The target was the heavy metal-associated domain-containing protein from *Listeria monocytogenes*, possibly only one domain of it. Such domains typically hold metal ions through a pair of cysteines, here Cys14 and Cys17.

Target sequence: MAEKTVYRVDGLSCTNCAGKFEKNVKQLPGVTSATVNFGASRISVEGQTTIEELEEAGAFENLIIRDDQEND

The binder was a nanobody, a single antibody domain that reaches its target mainly through three loops, CDR1 to CDR3.

Starting binder sequence: QVQLVESGGRLVQTGGSLRLSCAASGDTSDVFVSGWFRQAPGKEREFVAAISRRRGHTYYADSVAGRFTISRDNAKNTVALQMNSLKPEDTAIYYCAAVSRLSKYRRKTYWGQGTQVTVSS

Computed backbone of the complex, before any changes:
């Protein structure tokens, strides 16, 4: 069963950086799709993943990944 | 502090293969991702491949997917890049990179000095 989960992405400074992150997340073994919403600083992920895996995918873009439920 | 040393860069023919190696030393305990970038003359440094330290997940730029393979040996603190089906556009200085956690919200990226790969006709 594929899940759709939204995460906050801190540190997105440009659309090119968002694109690199999105491409890396799509390569994670449990992910069936991923879409970065640059304007909302969010990524929507279908499949199974963890914040640790998402941070690895965004490591070279210096991104911090948070649960969408965390306080603003 | 982490030091990274690349090796293996040389001149190869189009269609050839080459294996790069990156040896890490120093305090590598907080490194969680390692990878390779490259920079051709007159261009910005671009991402090539990465591998996560703990789980071994790999990531590739579209331009190298299917041709390059990144791998790691955590016991030896090394990361390798196997490059097959090389093209002239792969000509660049290849840099090893590693990302370490400084804190929950801070990272530091370490870079090697680079190794030259030249792919000829």
């Amino acid at each position: 069963m594929a899940e759709k989960t939204v995460y906050r992405v801190d540190g997105l400074s440009c659309t090119n950086c968002a694109g690199k992150f999105e491409k890396n997340v799509k390569q994670l073994p449990g992910v069936t799709s991923a879409t970065v919403n640059f304007g909302a600083s969010r990524i929507s992920v279908e499949g199974q993943t963890t914040i640790e895996e998402l941070e690895e995918a965004g490591a070279f873009e210096n991104l911090i990944i948070r649960d969408d439920q965390e306080n603003d | 502090q982490v030091q990274l040393v690349e090796s293996g860069g040389r001149l190869v023919q189009t269609g050839g293969s080459l294996r790069l190696s990156c040896a890490a030393s120093g305090d590598t305990s907080d490194v969680f991702v390692s990878g390779w970038f490259r920079q051709a003359p007159g261009k910005e440094r671009e991402f090539v491949a990465a591998i996560s330290r703990r789980r071994g997940h790999t990531y590739y730029a579209d331009s190298v997917a299917g041709r390059f393979t990144i791998s790691r040996d955590n016991a030896k603190n090394t990361v390798a890049l196997q490059m097959n089906s090389l093209k002239p556009e792969d000509t660049a200085i290849y840099y090893c990179a590693a990302v370490s956690r400084l804190s929950k919200y801070r990272r530091k990226t370490y870079w090697g000095q680079g190794t030259q790969v030249t792919v000829s006709s």

Numbering ran sequentially along each chain, not by an antibody scheme. Structures and binding calls alike were computed from modelled interfaces; nothing was measured.

The site lay on the target's helical face and a neighbouring edge. It combined an acidic stretch (Glu52, Glu53, Glu55, Glu56), an apolar patch (Ala57, Ala59, Phe60), a shoulder formed by Asn24, Gln27, Leu28 and Pro29, and a strand with Ile64, Ile65 and Arg66. In the starting model, binder Phe32, Val33, Ala50, Ala97 and Val99 covered the apolar patch, while Arg54, Arg55 and Arg107 paired with the glutamates.

## Variant 1: His57→Asn

Variant His57→Asn was annotated as affinity-enhancing, a plain predicted gain over the starting design, and it became the baseline. In CDR2, His57 had packed on target Leu28, Pro29 and Glu53 and hydrogen-bonded to Glu53. Asn57 kept the hydrogen bond and the contacts with Leu28 and Pro29. The smaller polar side chain perhaps fitted with less crowding, though the contacts alone did not explain the gain.

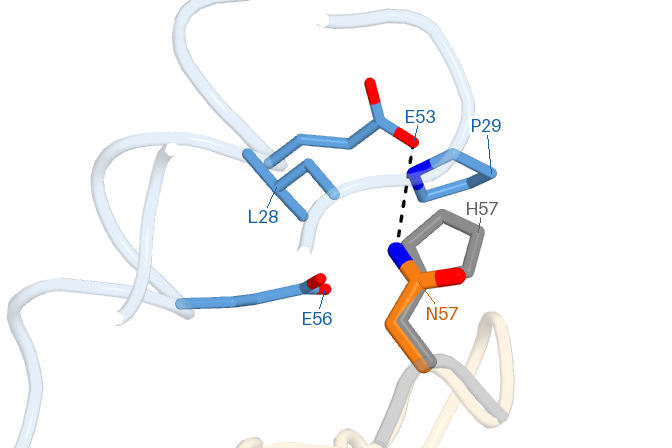
Close-up of His57→Asn, old side chain gray and new one orange, with target Leu28, Pro29, Glu53 and Glu56 in blue. The close-ups each come from a single predicted structure, whose polar contacts are dashed; the text goes by what most predictions agree on, which may be fewer bonds.

## Variant 2: Arg55→Val

With Arg55→Val in place, the binder was predicted to match the baseline, which stayed as it was. Arg55, also in CDR2, had lain against target Glu53; Val55 made no lasting contact. The arginine's contact probably contributed little in this model, despite the acidic surroundings.

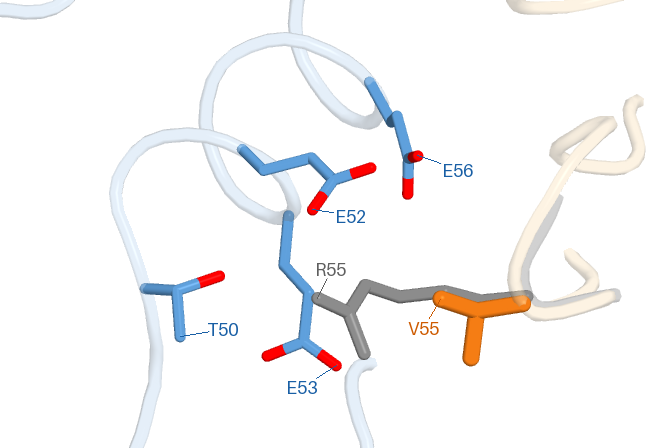
Close-up of Arg55→Val with target Thr50, Glu52, Glu53 and Glu56.

## Variant 3: Val33→Phe

Bearing the Val33→Phe substitution, the binder was predicted to bind the target less strongly, and the swap was dropped. Val33 in CDR1 touched target Glu56, Ala59 and Phe60, and Phe33 touched the same three. Around it, binder Phe47 gained a contact with Phe60 while Ala50 lost one. The larger ring may have been too bulky for this spot.

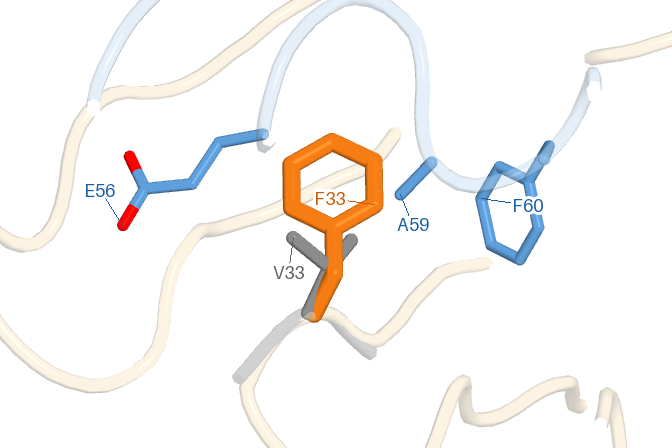
Close-up of Val33→Phe with target Glu56, Ala59 and Phe60.

## Variant 4: Val33→Asn

In simulations of the complex, the Val33→Asn variant bound far less favorably than the baseline, which was kept. Asn33 exchanged valine's packing for hydrogen bonds to the backbone of target Glu56 and Ala59. Nearby, Phe32 lost Ala59, and Asn57 lost both Pro29 and its hydrogen bond to Glu53. New contacts from Phe47, Arg55 and Thr58 did not make up the difference. A likely reason was that a polar side chain gave up apolar packing against Ala59 and Phe60.

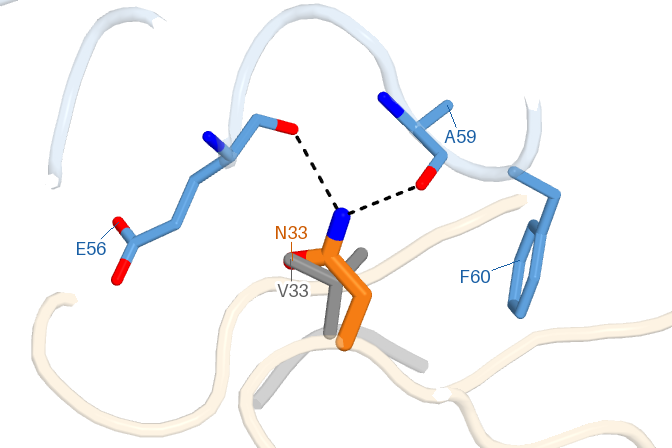
Close-up of Val33→Asn with target Glu56, Ala59 and Phe60.

## Variant 5: Gly35→Arg + Ser52→Asn + Tyr59→Phe

Predicted affinity class for Gly35→Arg + Ser52→Asn + Tyr59→Phe: compromised, by a large margin, so the baseline stood. Before the swaps, Gly35 in CDR1 made only slight contact with target Phe60, Ser52 in CDR2 packed on Glu56, and Tyr59 in CDR2 lay across Asn24, Gln27, Leu28 and Ala57. The model gave no reliable placement for the new complex, so its contacts could not be read. A long, charged arginine replacing glycine near the apolar patch was one plausible cause, but the three swaps were not separated.

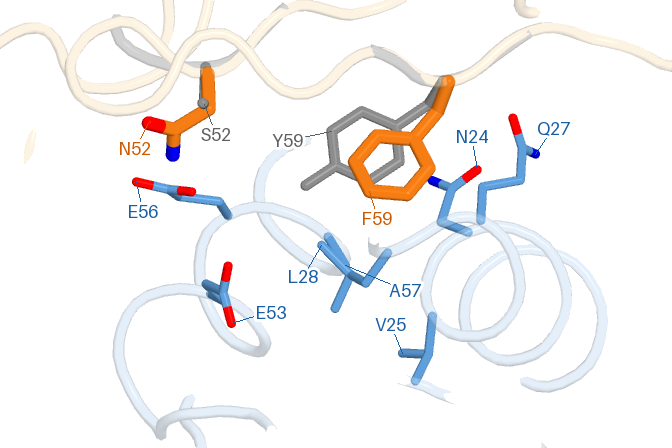
Tyr59→Phe and Ser52→Asn laid onto the earlier design's pose, with target Asn24, Val25, Gln27, Leu28, Glu53, Glu56 and Ala57.

## Variant 6: Phe32→Tyr + Asn57→Gly + Tyr59→Asn

Variant Phe32→Tyr + Asn57→Gly + Tyr59→Asn was annotated as affinity-lowering, a plain predicted loss, and was not carried forward. Tyr32 kept phenylalanine's contacts with target Glu56 and Ala59. Gly57 lost Leu28, Pro29 and the hydrogen bond to Glu53, while Asn59 only grazed Asn24 and Gln27, where Tyr59 had packed broadly. Losing side-chain bulk at 57 and 59 probably weakened the hold on the shoulder, though the shares of each remained unknown.

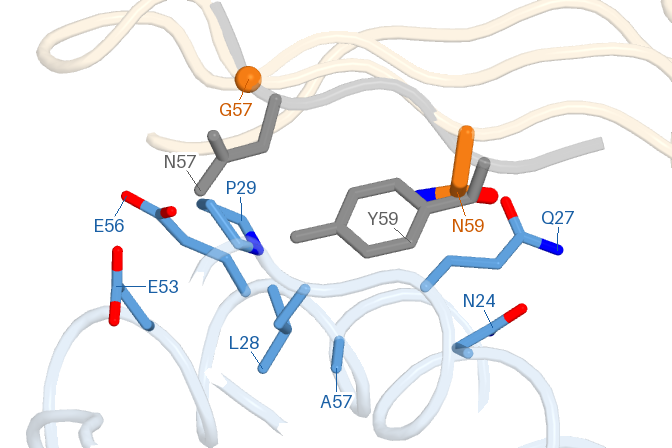
Close-up of Tyr59→Asn and Asn57→Gly with target Asn24, Gln27, Leu28, Pro29, Glu53, Glu56 and Ala57.

## Variant 7: Arg53→Val + Lys104→Arg + Lys108→Glu

With Arg53→Val + Lys104→Arg + Lys108→Glu in place, the binder was predicted to outbind the baseline plainly, and all three swaps were carried forward. Positions 53 in CDR2 and 108 in CDR3 had no steady target contact before or after. In CDR3, Lys104 had only brushed target Ile64; Arg104 formed a salt bridge with Glu55 and a hydrogen bond to the backbone of Ile65. That new pairing of opposite charges was the likeliest visible contributor, but no variant isolated it.

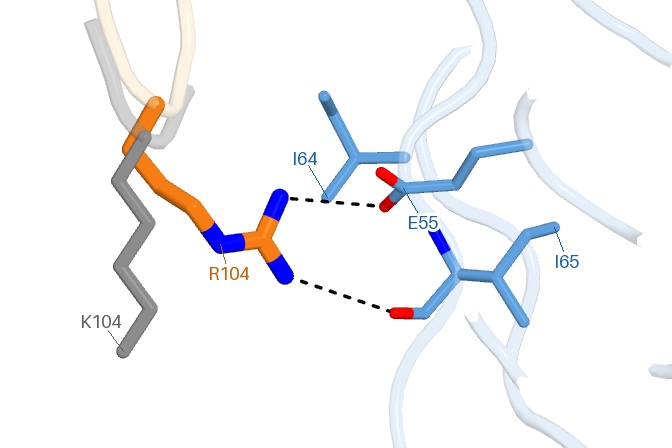
Close-up of Lys104→Arg with target Glu55, Ile64 and Ile65.

## Variant 8: Arg107→Phe

Bearing the Arg107→Phe substitution, the binder was predicted to bind the target less strongly, and the baseline was unchanged. Arg107 in CDR3 had paired with target Glu55 and packed on Asn62. Phe107 packed on Ile64 instead, and neighbouring Arg104 lost both its salt bridge with Glu55 and its hydrogen bond to Ile65. The missing positive charge opposite Glu55 probably cost more than the new apolar contact returned.

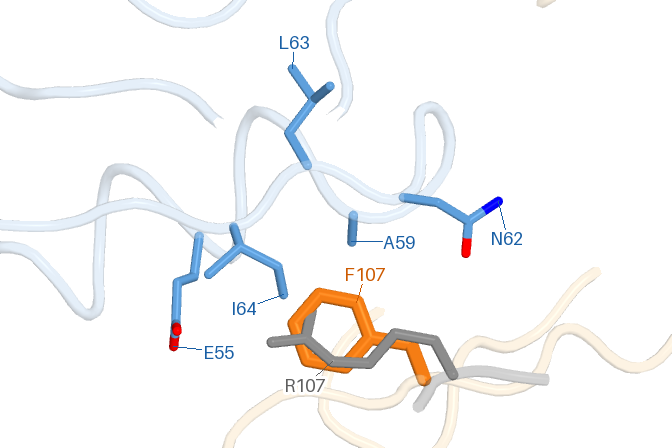
Close-up of Arg107→Phe with target Glu55, Ala59, Asn62, Leu63 and Ile64.

## Variant 9: Tyr105→Phe

In simulations of the complex, the Tyr105→Phe variant bound about as favorably as the baseline, which stayed in place. Both side chains, in CDR3, packed on target Ile64 and Arg66. The swap removed only a hydroxyl group, which seemingly did little here.

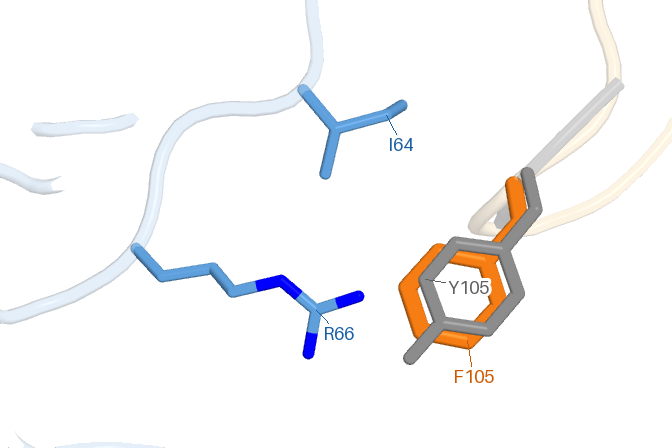
Close-up of Tyr105→Phe with target Ile64 and Arg66.

## Variant 10: Gly35→Tyr

Predicted affinity class for Gly35→Tyr: compromised, again by a large margin, and the swap was dropped. Tyr35 packed on target Phe60 and hydrogen-bonded to its backbone, where Gly35 had made only slight contact. Trp111 also reached Phe60, but Val33, Ala50 and Ala97 all lost it. The bulky side chain probably disturbed packing that had been shared among several small residues.

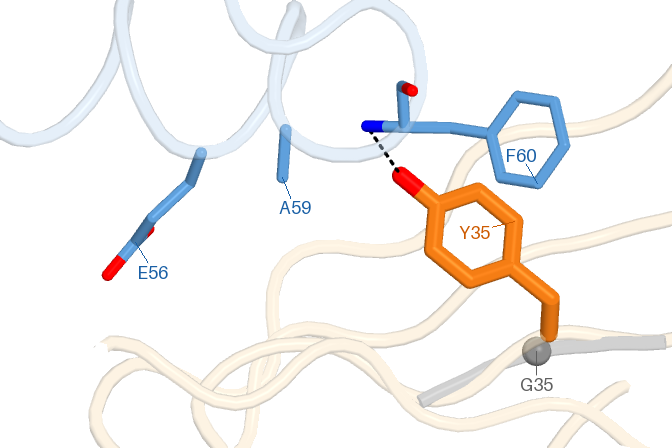
Close-up of Gly35→Tyr with target Glu56, Ala59 and Phe60.

## Variant 11: Phe32→Tyr + Val33→Thr + Tyr105→Arg

Variant Phe32→Tyr + Val33→Thr + Tyr105→Arg was annotated as affinity-preserving, a predicted tie that left the baseline alone. Tyr32 kept the contacts with target Glu56 and Ala59. Thr33 still packed on Ala59 and Phe60 and added a hydrogen bond to the backbone of Glu56. Arg105 held Ile64 and paired with Asp10, but sat near the like-charged Arg66. Threonine's retained packing may have helped it pass at position 33, though gains and losses within the trio could have cancelled.

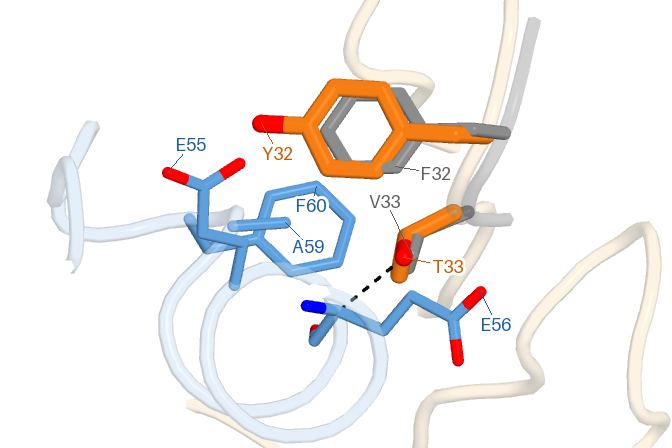
Close-up of Val33→Thr and Phe32→Tyr with target Glu55, Glu56, Ala59 and Phe60.

## Variant 12: Tyr59→Phe

With Tyr59→Phe in place, the binder was predicted to outbind the baseline plainly, and the swap was carried forward. In CDR2, Tyr59 had packed on target Asn24, Leu28 and Ala57; Phe59 kept all three and added Glu56. Asn57 gained a hydrogen bond to Glu56, while Arg55 lost its packing there. Removing the polar hydroxyl probably suited this largely packed position.

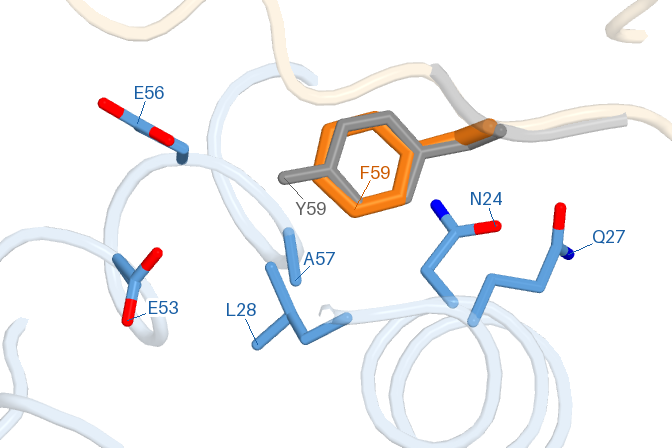
Close-up of Tyr59→Phe with target Asn24, Gln27, Leu28, Glu53, Glu56 and Ala57.

## Variant 13: Ser52→Lys

Bearing the Ser52→Lys substitution, the binder was predicted to bind the target far less strongly, so the baseline was retained. Ser52 in CDR2 had packed on and hydrogen-bonded to target Glu56. Lys52 formed salt bridges with Glu53 and Glu56, yet Arg55 lost its packing on Glu53, and Asn57 lost Leu28 and its hydrogen bond to Glu53. The longer side chain probably disrupted its neighbours, outweighing the favorable charge.

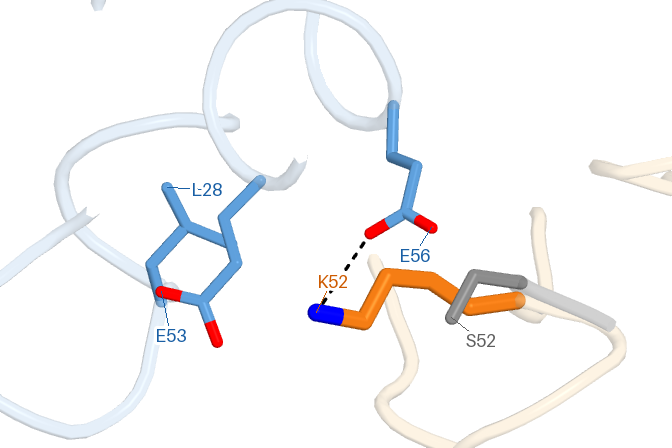
Close-up of Ser52→Lys with target Leu28, Glu53 and Glu56.

## Variant 14: Thr58→Gln + Phe59→Asp + Arg107→Lys

In simulations of the complex, the Thr58→Gln + Phe59→Asp + Arg107→Lys variant bound far less favorably than the baseline, which stood. Gln58 had no steady contact, and Thr58 had made only a slight one. Asp59 merely skimmed target Asn24 and Gln27, losing the ring's packing. Lys107 kept the salt bridge with Glu55 and added contacts with Leu63 and Ile64. Placing a negative charge near the acidic helix at position 59 was a plausible cause, but the swaps were not separated.

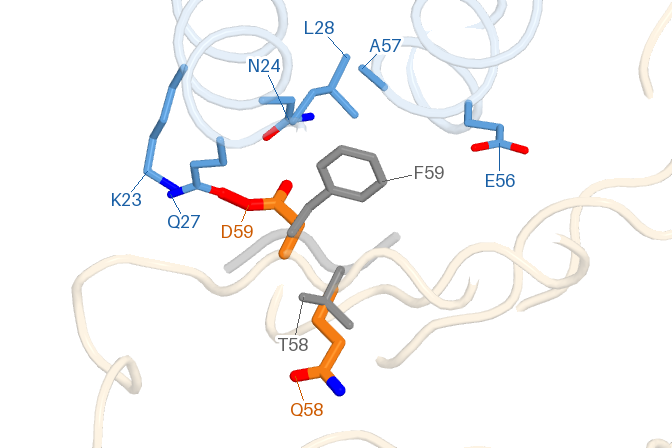
Close-up of Phe59→Asp and Thr58→Gln with target Lys23, Asn24, Gln27, Leu28, Glu56 and Ala57.

## Variant 15: Ala50→Trp

Predicted affinity class for Ala50→Trp: compromised, a plain loss, and the swap was dropped. Ala50 in CDR2 had packed on target Phe60. Trp50 did too, and hydrogen-bonded to the backbone of Glu56, but Val99 lost Ala59. The much larger side chain probably strained a close-fitting spot.

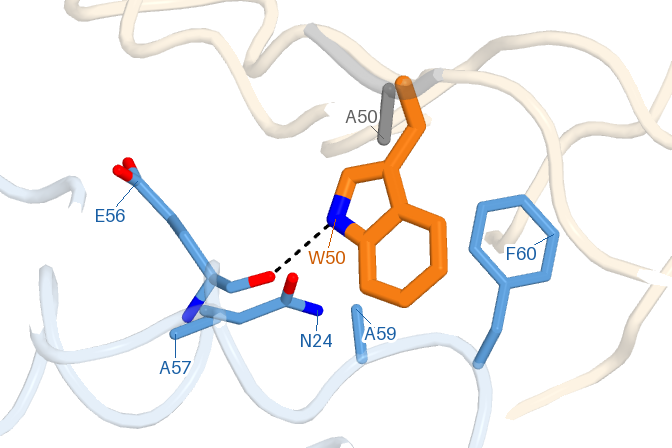
Close-up of Ala50→Trp with target Asn24, Glu56, Ala57, Ala59 and Phe60.

## Variant 16: Tyr105→Trp

Variant Tyr105→Trp was annotated as affinity-preserving, a predicted tie with the baseline, which did not change. Both aromatic side chains packed on target Ile64. The extra size apparently neither helped nor hurt.

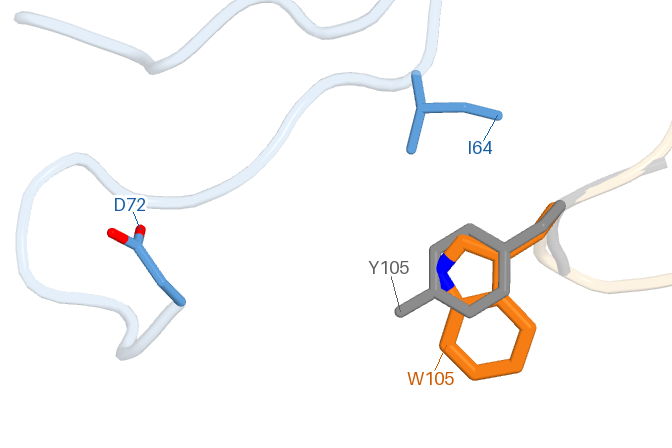
Close-up of Tyr105→Trp with target Ile64 and Asp72.

## Variant 17: Phe59→Tyr + Ser103→Thr + Arg107→Asp

With Phe59→Tyr + Ser103→Thr + Arg107→Asp in place, the binder was predicted to fall far short of the baseline, which was kept. Tyr59 lost the packing on target Glu56, and Asn57 lost its hydrogen bond there. Position 103 in CDR3 had no steady contact either way. Asp107 gave up the salt bridge with Glu55 and only grazed Asn62. Setting a negative charge near Glu55 was a likely contributor, though the swaps came together.

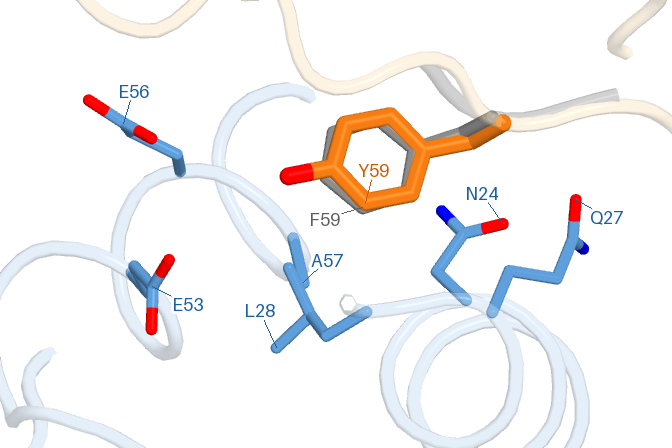
Close-up of Phe59→Tyr with target Asn24, Gln27, Leu28, Glu53, Glu56 and Ala57.

## The best design and what the target wants

The overall best was the baseline set by Tyr59→Phe, which also carried His57→Asn, Arg53→Val, Lys104→Arg and Lys108→Glu. It was predicted to bind far better than the starting design; whether it truly binds remained unknown.

Best binder sequence: QVQLVESGGRLVQTGGSLRLSCAASGDTSDVFVSGWFRQAPGKEREFVAAISVRRGNTFYADSVAGRFTISRDNAKNTVALQMNSLKPEDTAIYYCAAVSRLSRYRRETYWGQGTQVTVSS

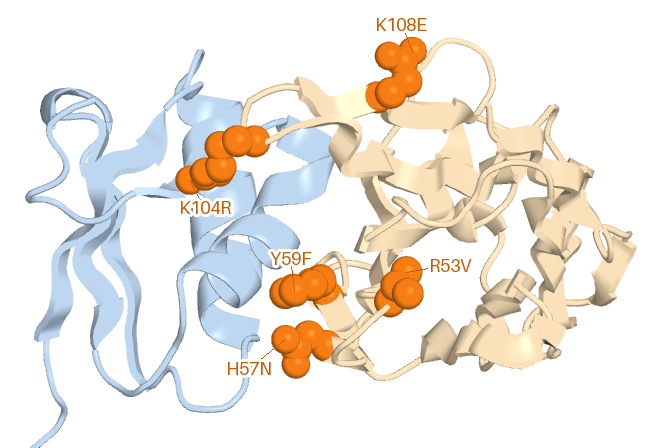
The whole final complex, target pale blue and binder pale orange, with side chains that differ from the start shown as orange spheres.

The predictions favored a compact apolar surface over target Ala59 and Phe60. Val33 and Ala50 served it well, and glycine suited position 35. Phenylalanine or asparagine at 33, tryptophan at 50 and tyrosine at 35 all lowered predicted binding, even when they added contacts. Threonine at 33 was tolerated within a group of swaps.

Against the shoulder and Glu56, the predictions favored phenylalanine at 59 over tyrosine, and asparagine at 57 over histidine. Asparagine or aspartate at 59 and glycine at 57 appeared only in losing combinations, so their separate costs stayed uncertain. Ser52 was best left small, since lysine there fared far worse despite its matching charge.

Near Glu55, the predictions favored arginine at 107. Phenylalanine lost on its own; lysine and aspartate lost only alongside other swaps. Arginine at 104 looked useful, but its gain was never isolated. Position 105 was permissive: tyrosine, phenylalanine and tryptophan ranked about equally, as did arginine within a combination. Arg55 could become valine without a predicted loss when tested early on, so not every positive charge facing the glutamates mattered equally.